# Antibody Fv replacements at the surface of a cyanobacterial acyl carrier protein

The binder, an antibody Fv, covered an acidic, methionine-bearing helix on the acyl carrier protein of Cyanophyceae, along with the following loop and the start of the next helix. The heavy chain lay mainly over the acidic helix, and the light chain over the loop and the arginine and valine just beyond it.

Target sequence: MSKEQVLKLITKYTREVAPELEEVPLEPTDSLKNLGIDSVNRAEIIMMVMEDLSLNIPRVEFAGANNIGELADLFAAKL

Starting design: VH: QITLKESGPTLVKPTQTLTLTCTFSGFSLSTGSNRFSWIRQPPGKALEWLALISRSGNNYNNPSLKSRLTVTKDTSKNQVVLTMTNMDPVDTATYYCARLLVFGAFDYWGQGTLVTVSS VL: DIQMTQSPSSLSTSVGDRVTITCRASQGIYNYLAWYQQKPGKAPKLLIYEASSLQSGVASRFSGSGSGTDFTFTISSLQPEDVATYFCQQDYYLPFTFGQGTKLEIK

This is the structural model for those sequences.
């Protein structure tokens, strides 16, 4: 699973939890928090990506990501 | 109103396979990111988590029981099904299905069904 | 697996008393801990998640605190309807594990 594939999952689930972003371009430099996504929905995105990748990793391991690109890097490093 | 209900046999013999069904009402398995677990409680003992089925249908099984457990999801029937092979008297317990919150706690539980394993 | 150890195993006290139950994880789990109430013959009811967040519809006399390995559940003023078994659950890492429970009774 490549970083590009992880970015696609993050983007897919971001729009699922925040349908108002469906028409908004999402870039690796975008912060989910700055896009208006609350902590519950940010955790949900992480959980959904983890499930698709069949990972069993504590959610806190992803707390250091400041944007979509960094979140994808953290996921890719666990593959 | 969201409800979960377990159904299946209440008595099985050693070596038999147990099949339990969890039926959901008040929401649809085909929508959202719902995750479900089977959890059991032997009489007078602690709860034991058995398995999780993810939104996408992936199974995560308790390693202590891994090869004995299969969980499937039938979105058309709004059901999740536990299959547990090679039952033994030590598997006598109340079996619950429960919905997993995003943070891993269980906010909705079925009423539970007691399964007794004896000859 | 992460072992969850509760103390005490049982407690008998009076209506209006402050009740404290503790839960210890065998390793650090940050705040990934929930508390449940279970009455005889009933399914567990979620009271607290993320160590200290009160579930919707749960009375404000229930609270939780702690992080890492040591957690505390408190009932500020015990009511007759609070007679039950209480237990913790970690959701830090699979498999999810539960404490053995604390049976709470009224004198």
């Amino acid at each position: 699973m490549s970083k590009e594939q992880v970015l696609k999952l993050i983007t897919k689930y971001t729009r699922e939890v925040a349908p108002e972003l469906e028409e908004v371009p999402l870039e690796p430099t975008d912060s989910l928090k700055n896009l208006g996504i609350d902590s519950v929905n940010r955790a949900e995105i992480i959980m959904m990506v983890m499930e698709d990748l069949s990972l069993n990793i504590p959610r806190v391991e992803f707390a250091g990501a400041n944007n979509i690109g960094e979140l994808a890097d953290l996921f890719a490093a666990k593959l | 109103q969201i409800t979960l209900k377990e159904s299946g046999p209440t008595l099985v013999k050693p070596t038999q396979t147990l099949t339990l069904t969890c039926t959901f009402s008040g929401f649809s398995l085909s929508t959202g990111s719902n995750r479900f677990s089977w959890i059991r409680q032997p009489p007078g003992k602690a709860l034991e988590w058995l398995a999780l089925i993810s939104r996408s249908g992936n199974n995560y099984n308790n390693p202590s029981l891994k090869s004995r457990l299969t969980v499937t999801k039938d979105t058309s029937k709004n059901q999740v099904v536990l299959t547990m092979t090679n039952m033994d008297p030590v598997d006598t317990a109340t079996y619950y299905c429960a919905r997993l919150l995003v943070f891993g706690a269980f906010d909705y539980w079925g009423q539970g069904t007691l399964v007794t394993v004896s000859s | 697996d992460i072992q969850m150890t509760q103390s005490p195993s049982s407690l008998s006290t009076s209506v209006g008393d402050r009740v404290t139950i503790t839960c210890r994880a065998s390793q650090g789990i940050y705040n990934y801990l929930a508390w449940y109430q279970q009455k005889p013959g009933k399914a567990p009811k979620l009271l607290i998640y993320e160590a200290s967040s009160l579930q919707s519809g749960v009375a404000s006399r229930f609270s939780g605190s702690g992080s890492g390995t040591d957690f505390t559940f408190t009932i500020s003023s015990l009511q007759p309807e609070d007679v039950a078994t209480y237990f913790c659950q970690q959701d830090y890492y699979l498999p999810f594990t539960f404490g053995q429970g604390t049976k709470l009774e009224i004198k």

All structures and outcomes here were predicted by computation, not measured. Numbering runs sequentially along each chain and follows no antibody scheme. Each mutant was made from, and compared with, the best design so far, called the working design.

## The acidic helix and the adjoining loop

The first mutant combined heavy-chain S33R/S56N with light-chain L94Y. Heavy-chain S33 had hydrogen-bonded to target E44, heavy-chain S56 had grazed target E51 and D52, and light-chain L94 had rested on target N56 with a backbone hydrogen bond. The prediction flagged a large possible affinity gain, and this became the working design.

Heavy-chain R33 lay on target E44 and bonded to N41, while heavy-chain N56 bonded to the target E51 backbone. Light-chain Y94 stayed against target N56. The unchanged heavy-chain R55 gained salt bridges to target E51 and D52, so better charge pairing may have helped, though no single replacement could be credited.

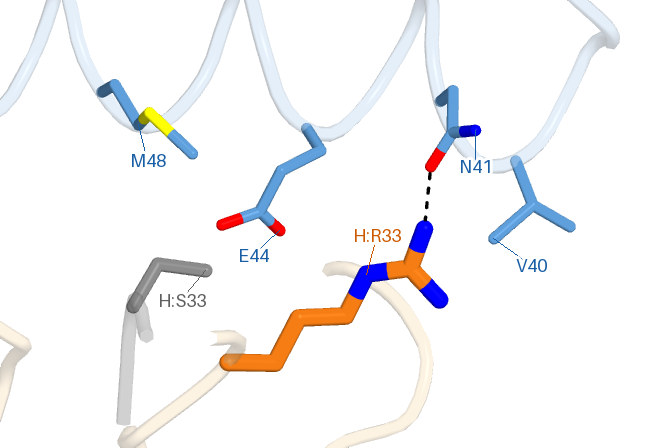
Heavy-chain S33R near target V40, N41, E44 and M48, with the old side chain gray, the new one orange and target residues blue. Here and below, any dashes link polar atoms that lie close in one sampled model; a bond that most other predictions lack is treated as absent in the text.

Light-chain Y92W enlarged a ring that had rested on target P58. In the model it seemed to hurt binding, and it was dropped. The tryptophan reached target V60 as well, but heavy-chain V102 and F103 lost packing against target V40, M47 and R59. The extra bulk may have shifted the neighboring heavy-chain loop.

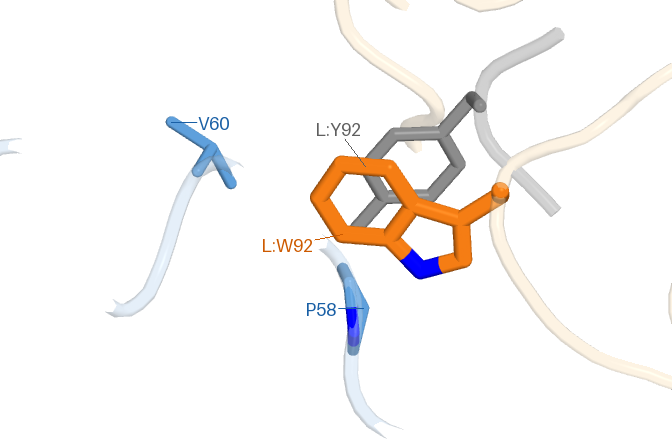
Light-chain Y92W beside target P58 and V60.

Heavy-chain R55Y removed an arginine that had contacted target M48 and formed salt bridges with E51 and D52. Its computed effect on binding was essentially null, so the arginine stayed. The tyrosine hydrogen-bonded to target Y13 and D52 and lay against Y13 and M48, which plausibly offset the lost charge pairs.

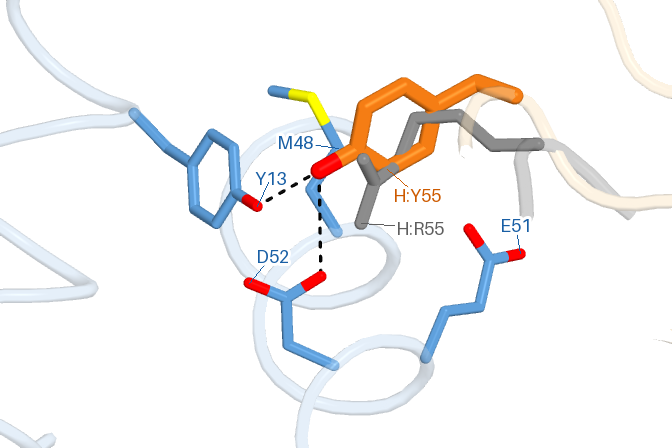
Heavy-chain R55Y among target Y13, M48, E51 and D52.

Light-chain Y93I replaced a tyrosine that had hydrogen-bonded to target N56 and lain along N56, I57 and P58. Predicted affinity exceeded that of the working design, and the replacement was kept. The isoleucine still touched target N56 and P58, without the hydrogen bonds. Heavy-chain N56 switched to target D52, and heavy-chain N58 bonded to the target E51 backbone. A compact nonpolar side chain may have let both chains sit better.

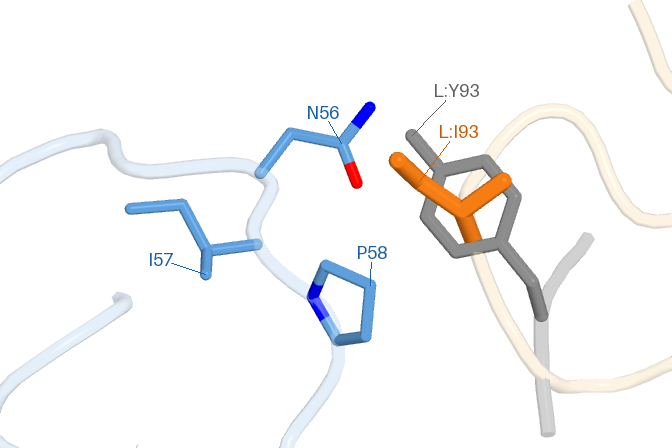
Light-chain Y93I along target N56, I57 and P58.

## The center of the site, under CDR-H3

Heavy-chain N56K/V102I came with light-chain I93N. The old residues had, respectively, bonded to target D52, rested on A43 and E44, and covered N56 and P58. The model expected greatly diminished binding, and the mutant was discarded. The lysine formed a salt bridge with target D52 and heavy-chain I102 moved onto target V40, but light-chain N93 hardly reached the loop. Heavy-chain N58 and Y60 also lost bonds to the target backbone. These losses probably outweighed the new charge pair.

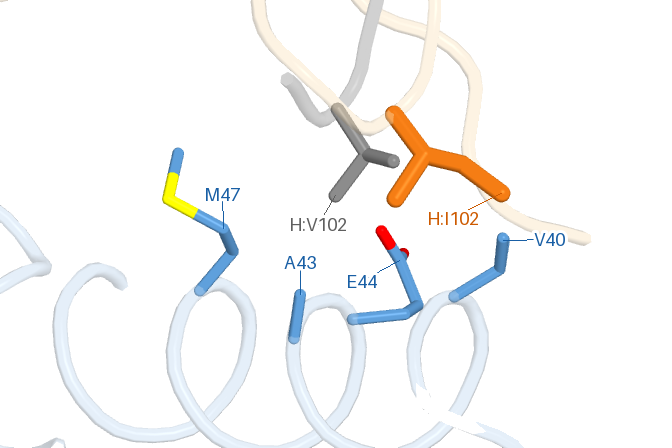
Heavy-chain V102I near target V40, A43, E44 and M47.

Heavy-chain V102K/F103V changed the valine on target A43 and E44 and the phenylalanine on target V40. Modeled binding stayed about level, and neither was retained. The lysine took over target V40, while the new valine met R59 through packing and a backbone bond, apparently an even trade.

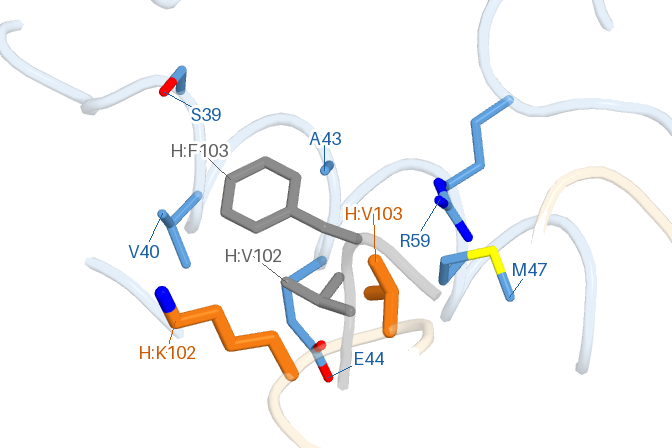
Heavy-chain V102K/F103V near target V40, A43, E44 and R59.

## Around target E44, E51 and N56

Heavy-chain R33S reverted an arginine that had bonded to target N41 and lain across E44 and M48. It was flagged as a possible no-op for predicted affinity, and the arginine remained. The serine hydrogen-bonded to target E44, and heavy-chain F103 gained a backbone bond to target R59. This suggested that the arginine was not needed to sustain the first mutant's gain.

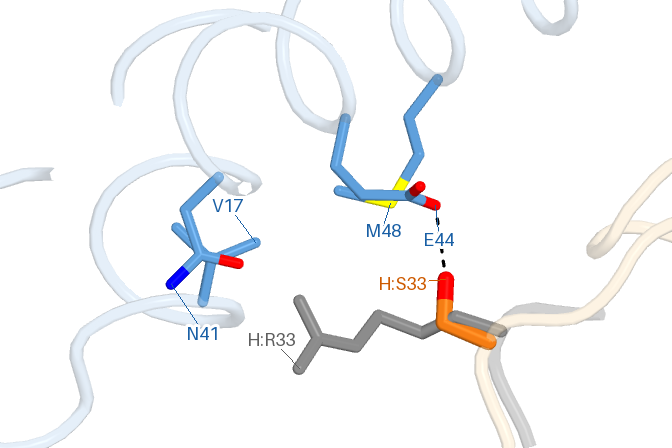
Heavy-chain R33S near target V17, N41, E44 and M48.

Light-chain Y94M replaced a residue that had held target N56 by packing and a backbone bond. It seemed not to matter for computed binding and was not adopted. Methionine made both contacts, so the ring appeared dispensable.

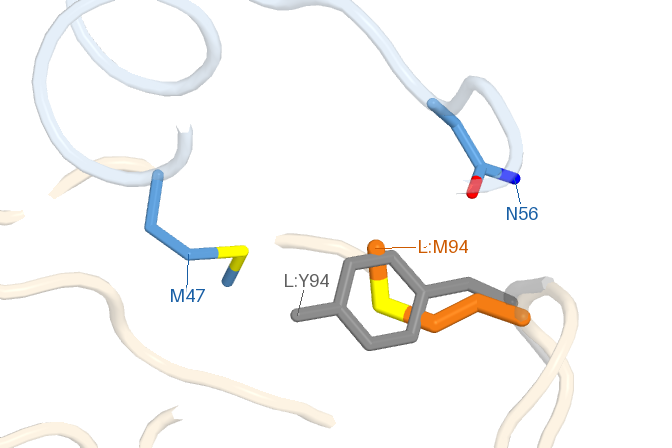
Light-chain Y94M beside target M47 and N56.

Light-chain Y92F took the hydroxyl off the ring on target P58. The predicted effect on binding was about null, and the tyrosine stayed. Phenylalanine covered the proline too, suggesting that the ring did the work.

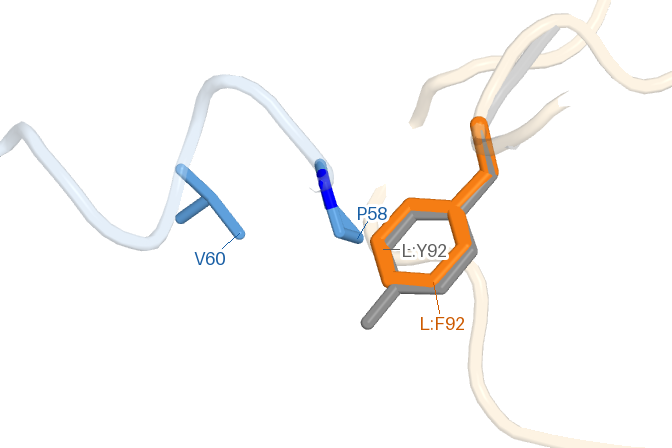
Light-chain Y92F beside target P58 and V60.

Heavy-chain R33S was then paired with light-chain S53N. The arginine had touched target N41, E44 and M48, whereas light-chain S53 had no persistent partner on the target. Modeled affinity roughly equaled that of the working design, which stood. Heavy-chain S33 only brushed target E44 and light-chain N53 stayed out of contact, consistent with neither position contributing much.

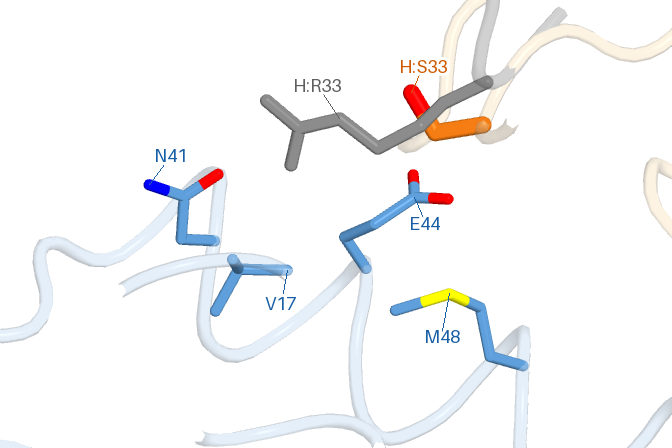
Heavy-chain R33S with target N41, E44 and M48.

Heavy-chain R33D with light-chain Y94M reversed the charge over target E44 and M48 and changed the residue on target N56. The model expected essentially unaltered binding, and neither was kept. Methionine preserved the loop contacts. The aspartate scarcely reached target E44, so it may have been too short to suffer much repulsion.

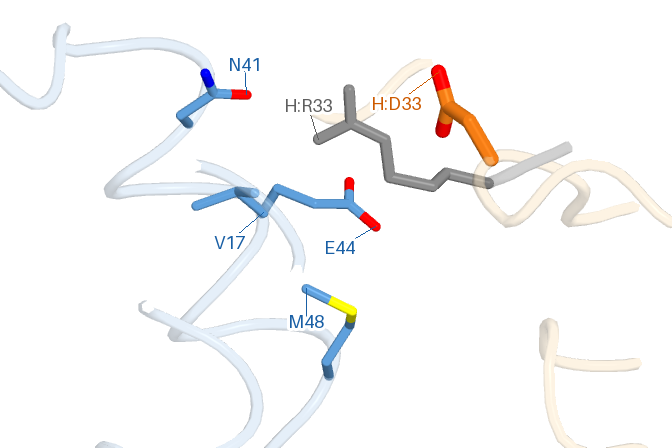
Heavy-chain R33D near target V17, N41, E44 and M48.

Heavy-chain S54E with light-chain Y94T replaced a serine against target E51 and the tyrosine on target N56. Predicted binding dropped sharply, and the mutant was set aside. The glutamate sat close to the like charge of target E51, and heavy-chain N56 and N58 lost their nearby hydrogen bonds. The threonine bonded to target N56 but lacked the earlier packing and backbone bond. Repulsion, a looser hold on the loop, or both could have been responsible.

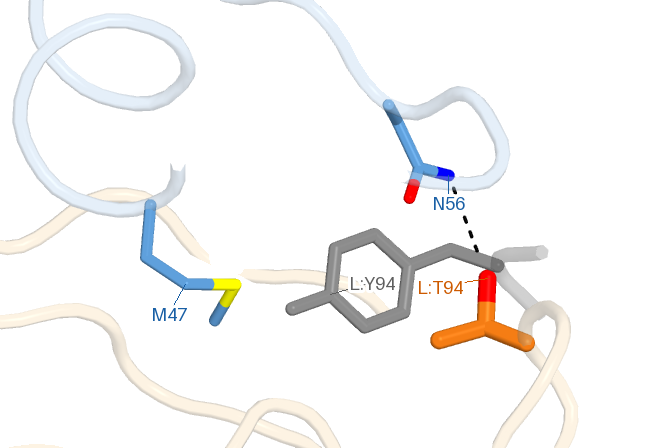
Light-chain Y94T beside target M47 and N56.

## Target R59, V60 and the stretch back to the acidic helix

Heavy-chain L101T came with light-chain Y32D. The leucine had made no lasting target contact, while the tyrosine had leaned on target V60 and bonded to its backbone. The prediction flagged a possible affinity gain, and both entered the working design.

The aspartate formed a salt bridge with target R59, joining light-chain D91 on that arginine. Heavy-chain R35 gained packing on target M47, and heavy-chain Y60 bonded to the target M50 backbone. The new charge pair was the likeliest cause, although the threonine, still out of contact, could have acted indirectly.

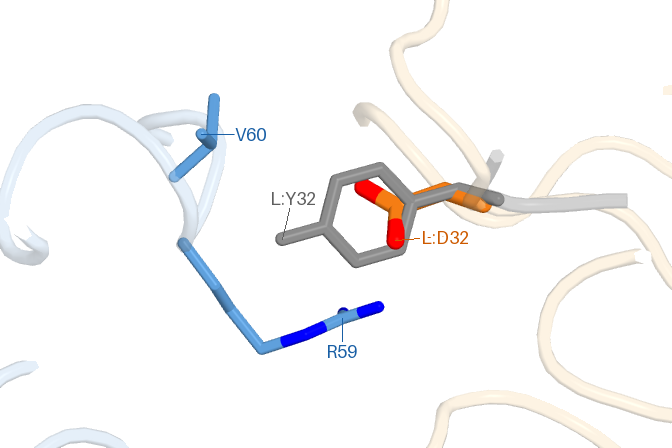
Light-chain Y32D beside target R59 and V60.

Heavy-chain R33F was combined with light-chain Y92M/Y94Q. By then the arginine had a salt bridge to target E44 and lay on M48, while the tyrosines covered target P58 and N56. The set seemed to hurt modeled binding badly and was rejected. All three new residues kept the old packing partners, but target E44 lost its salt bridges to both heavy-chain R33 and R35. Since earlier removals of heavy-chain R33 had been tolerated, the disturbance of its neighbor or the light-chain replacements may have mattered more.

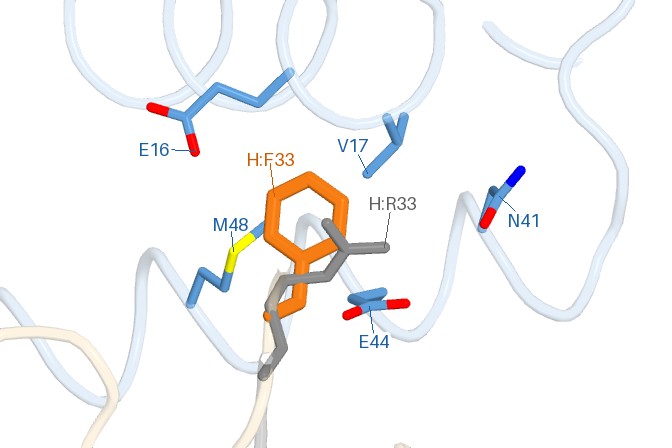
Heavy-chain R33F near target E16, V17, N41, E44 and M48.

Heavy-chain Y60T came with light-chain I93Q. The tyrosine had bonded to the target M50 and L55 backbones and rested on target S54 and L55, and the isoleucine had covered target N56 and P58. The computed effect on binding was strongly unfavorable, and neither was kept. Both new residues fell out of steady contact, which probably loosened the hold along the loop despite a new salt bridge from light-chain E50 to target R59.

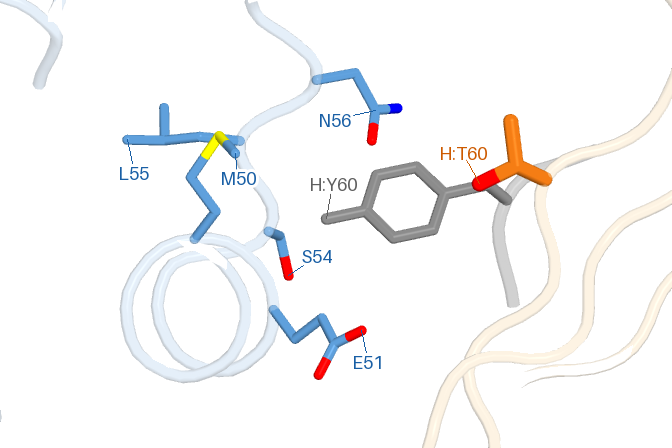
Heavy-chain Y60T near target M50, E51, S54, L55 and N56.

Light-chain D91E/I93H changed the aspartate that had held target R59 by a salt bridge and a backbone bond, along with the isoleucine on target N56 and P58. Predicted affinity trailed that of the working design, which was retained. The histidine kept the packing and bonded to the target N56 backbone, but the glutamate only skimmed target R59. That loss, or weaker contacts from heavy-chain Y60, may have contributed.

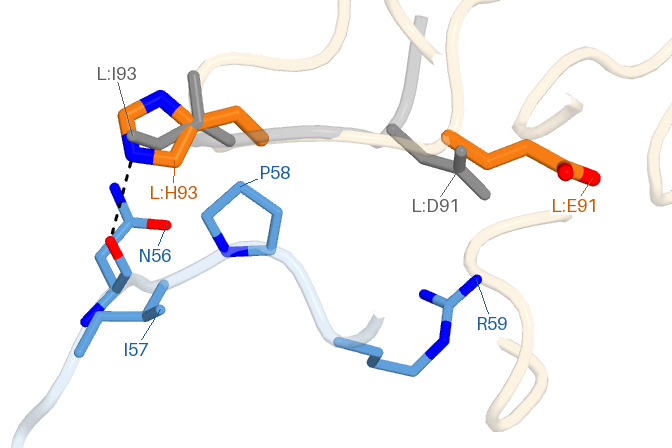
Light-chain D91E/I93H along target N56, I57, P58 and R59.

Light-chain Y92W/Y94H replaced the tyrosines on target P58 and N56. The model expected much diminished binding, and the pair was dropped. Local contacts survived and the tryptophan again reached target V60, but heavy-chain Y60 lost contacts with target M50 and L55, and light-chain D91 lost its backbone bond to target R59. As before, the larger ring may have displaced its neighbors, though the histidine's share was unknown.

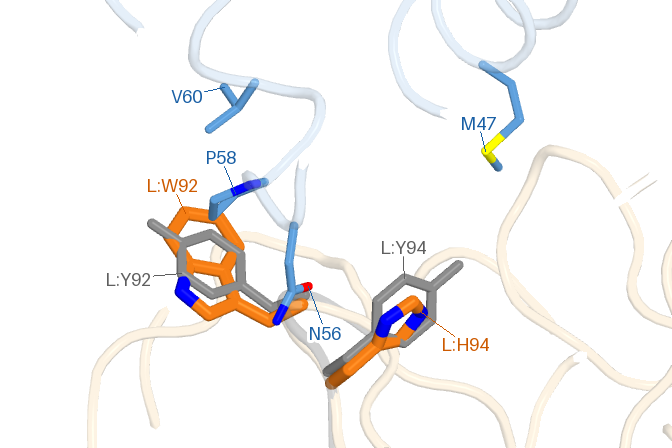
Light-chain Y92W/Y94H near target M47, N56, P58 and V60.

Light-chain Y30W/D91E changed the ring on target V60 and the aspartate paired with target R59. Computed binding stayed about level, and the working design stood. Tryptophan still covered target V60, while glutamate kept the backbone bond to R59 without the salt bridge. That bridge may have been expendable with light-chain D32 nearby, unless the tryptophan compensated.

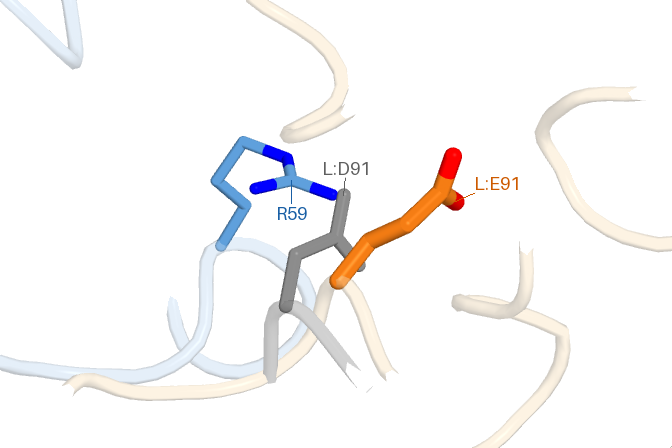
Light-chain D91E beside target R59.

## The whole interface

The best design carried heavy-chain S33R/S56N/L101T and light-chain Y32D/Y93I/L94Y. It was predicted to bind far better than the starting design, and its interface was modeled with confidence.

Final design: VH: QITLKESGPTLVKPTQTLTLTCTFSGFSLSTGRNRFSWIRQPPGKALEWLALISRNGNNYNNPSLKSRLTVTKDTSKNQVVLTMTNMDPVDTATYYCARLTVFGAFDYWGQGTLVTVSS VL: DIQMTQSPSSLSTSVGDRVTITCRASQGIYNDLAWYQQKPGKAPKLLIYEASSLQSGVASRFSGSGSGTDFTFTISSLQPEDVATYFCQQDYIYPFTFGQGTKLEIK

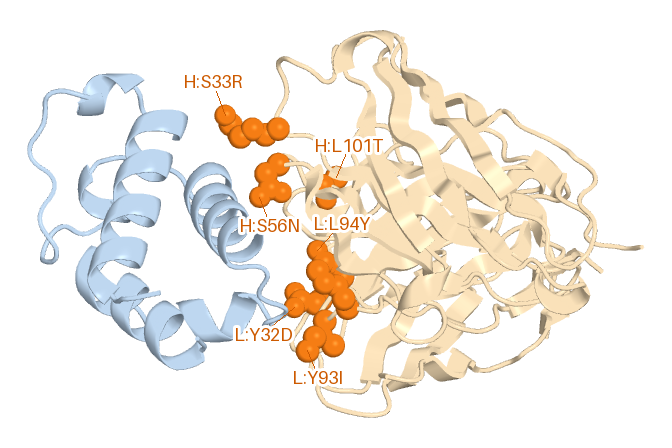
The final complex, with the target pale blue, the binder pale orange and side chains that differ from the start shown as orange spheres.

Along the acidic helix, the predictions favored positive charges and hydrogen-bond donors: heavy-chain R35, R55, N56 and N58 facing target E44, E51 and D52. Tyrosine could stand in at heavy-chain 55, heavy-chain 33 accepted arginine, serine or aspartate, and heavy-chain 102 and 103 tolerated a joint change. Around target R59 the preferred charge was negative, supplied by light-chain D32 and D91.

Along the target loop, the predictions favored close packing and backbone hydrogen bonds. That meant tyrosine at heavy-chain 60 and, in the light chain, tyrosine or phenylalanine at 92, isoleucine at 93, and tyrosine or methionine at 94, with an aromatic ring at 30 over target V60.

The clearest thing to avoid was tryptophan at light-chain 92. The predictions also disfavored glutamate at heavy-chain 54, threonine at heavy-chain 60, phenylalanine at heavy-chain 33, methionine at light-chain 92, and smaller polar residues at light-chain 93 or 94, although each of these appeared only alongside other replacements.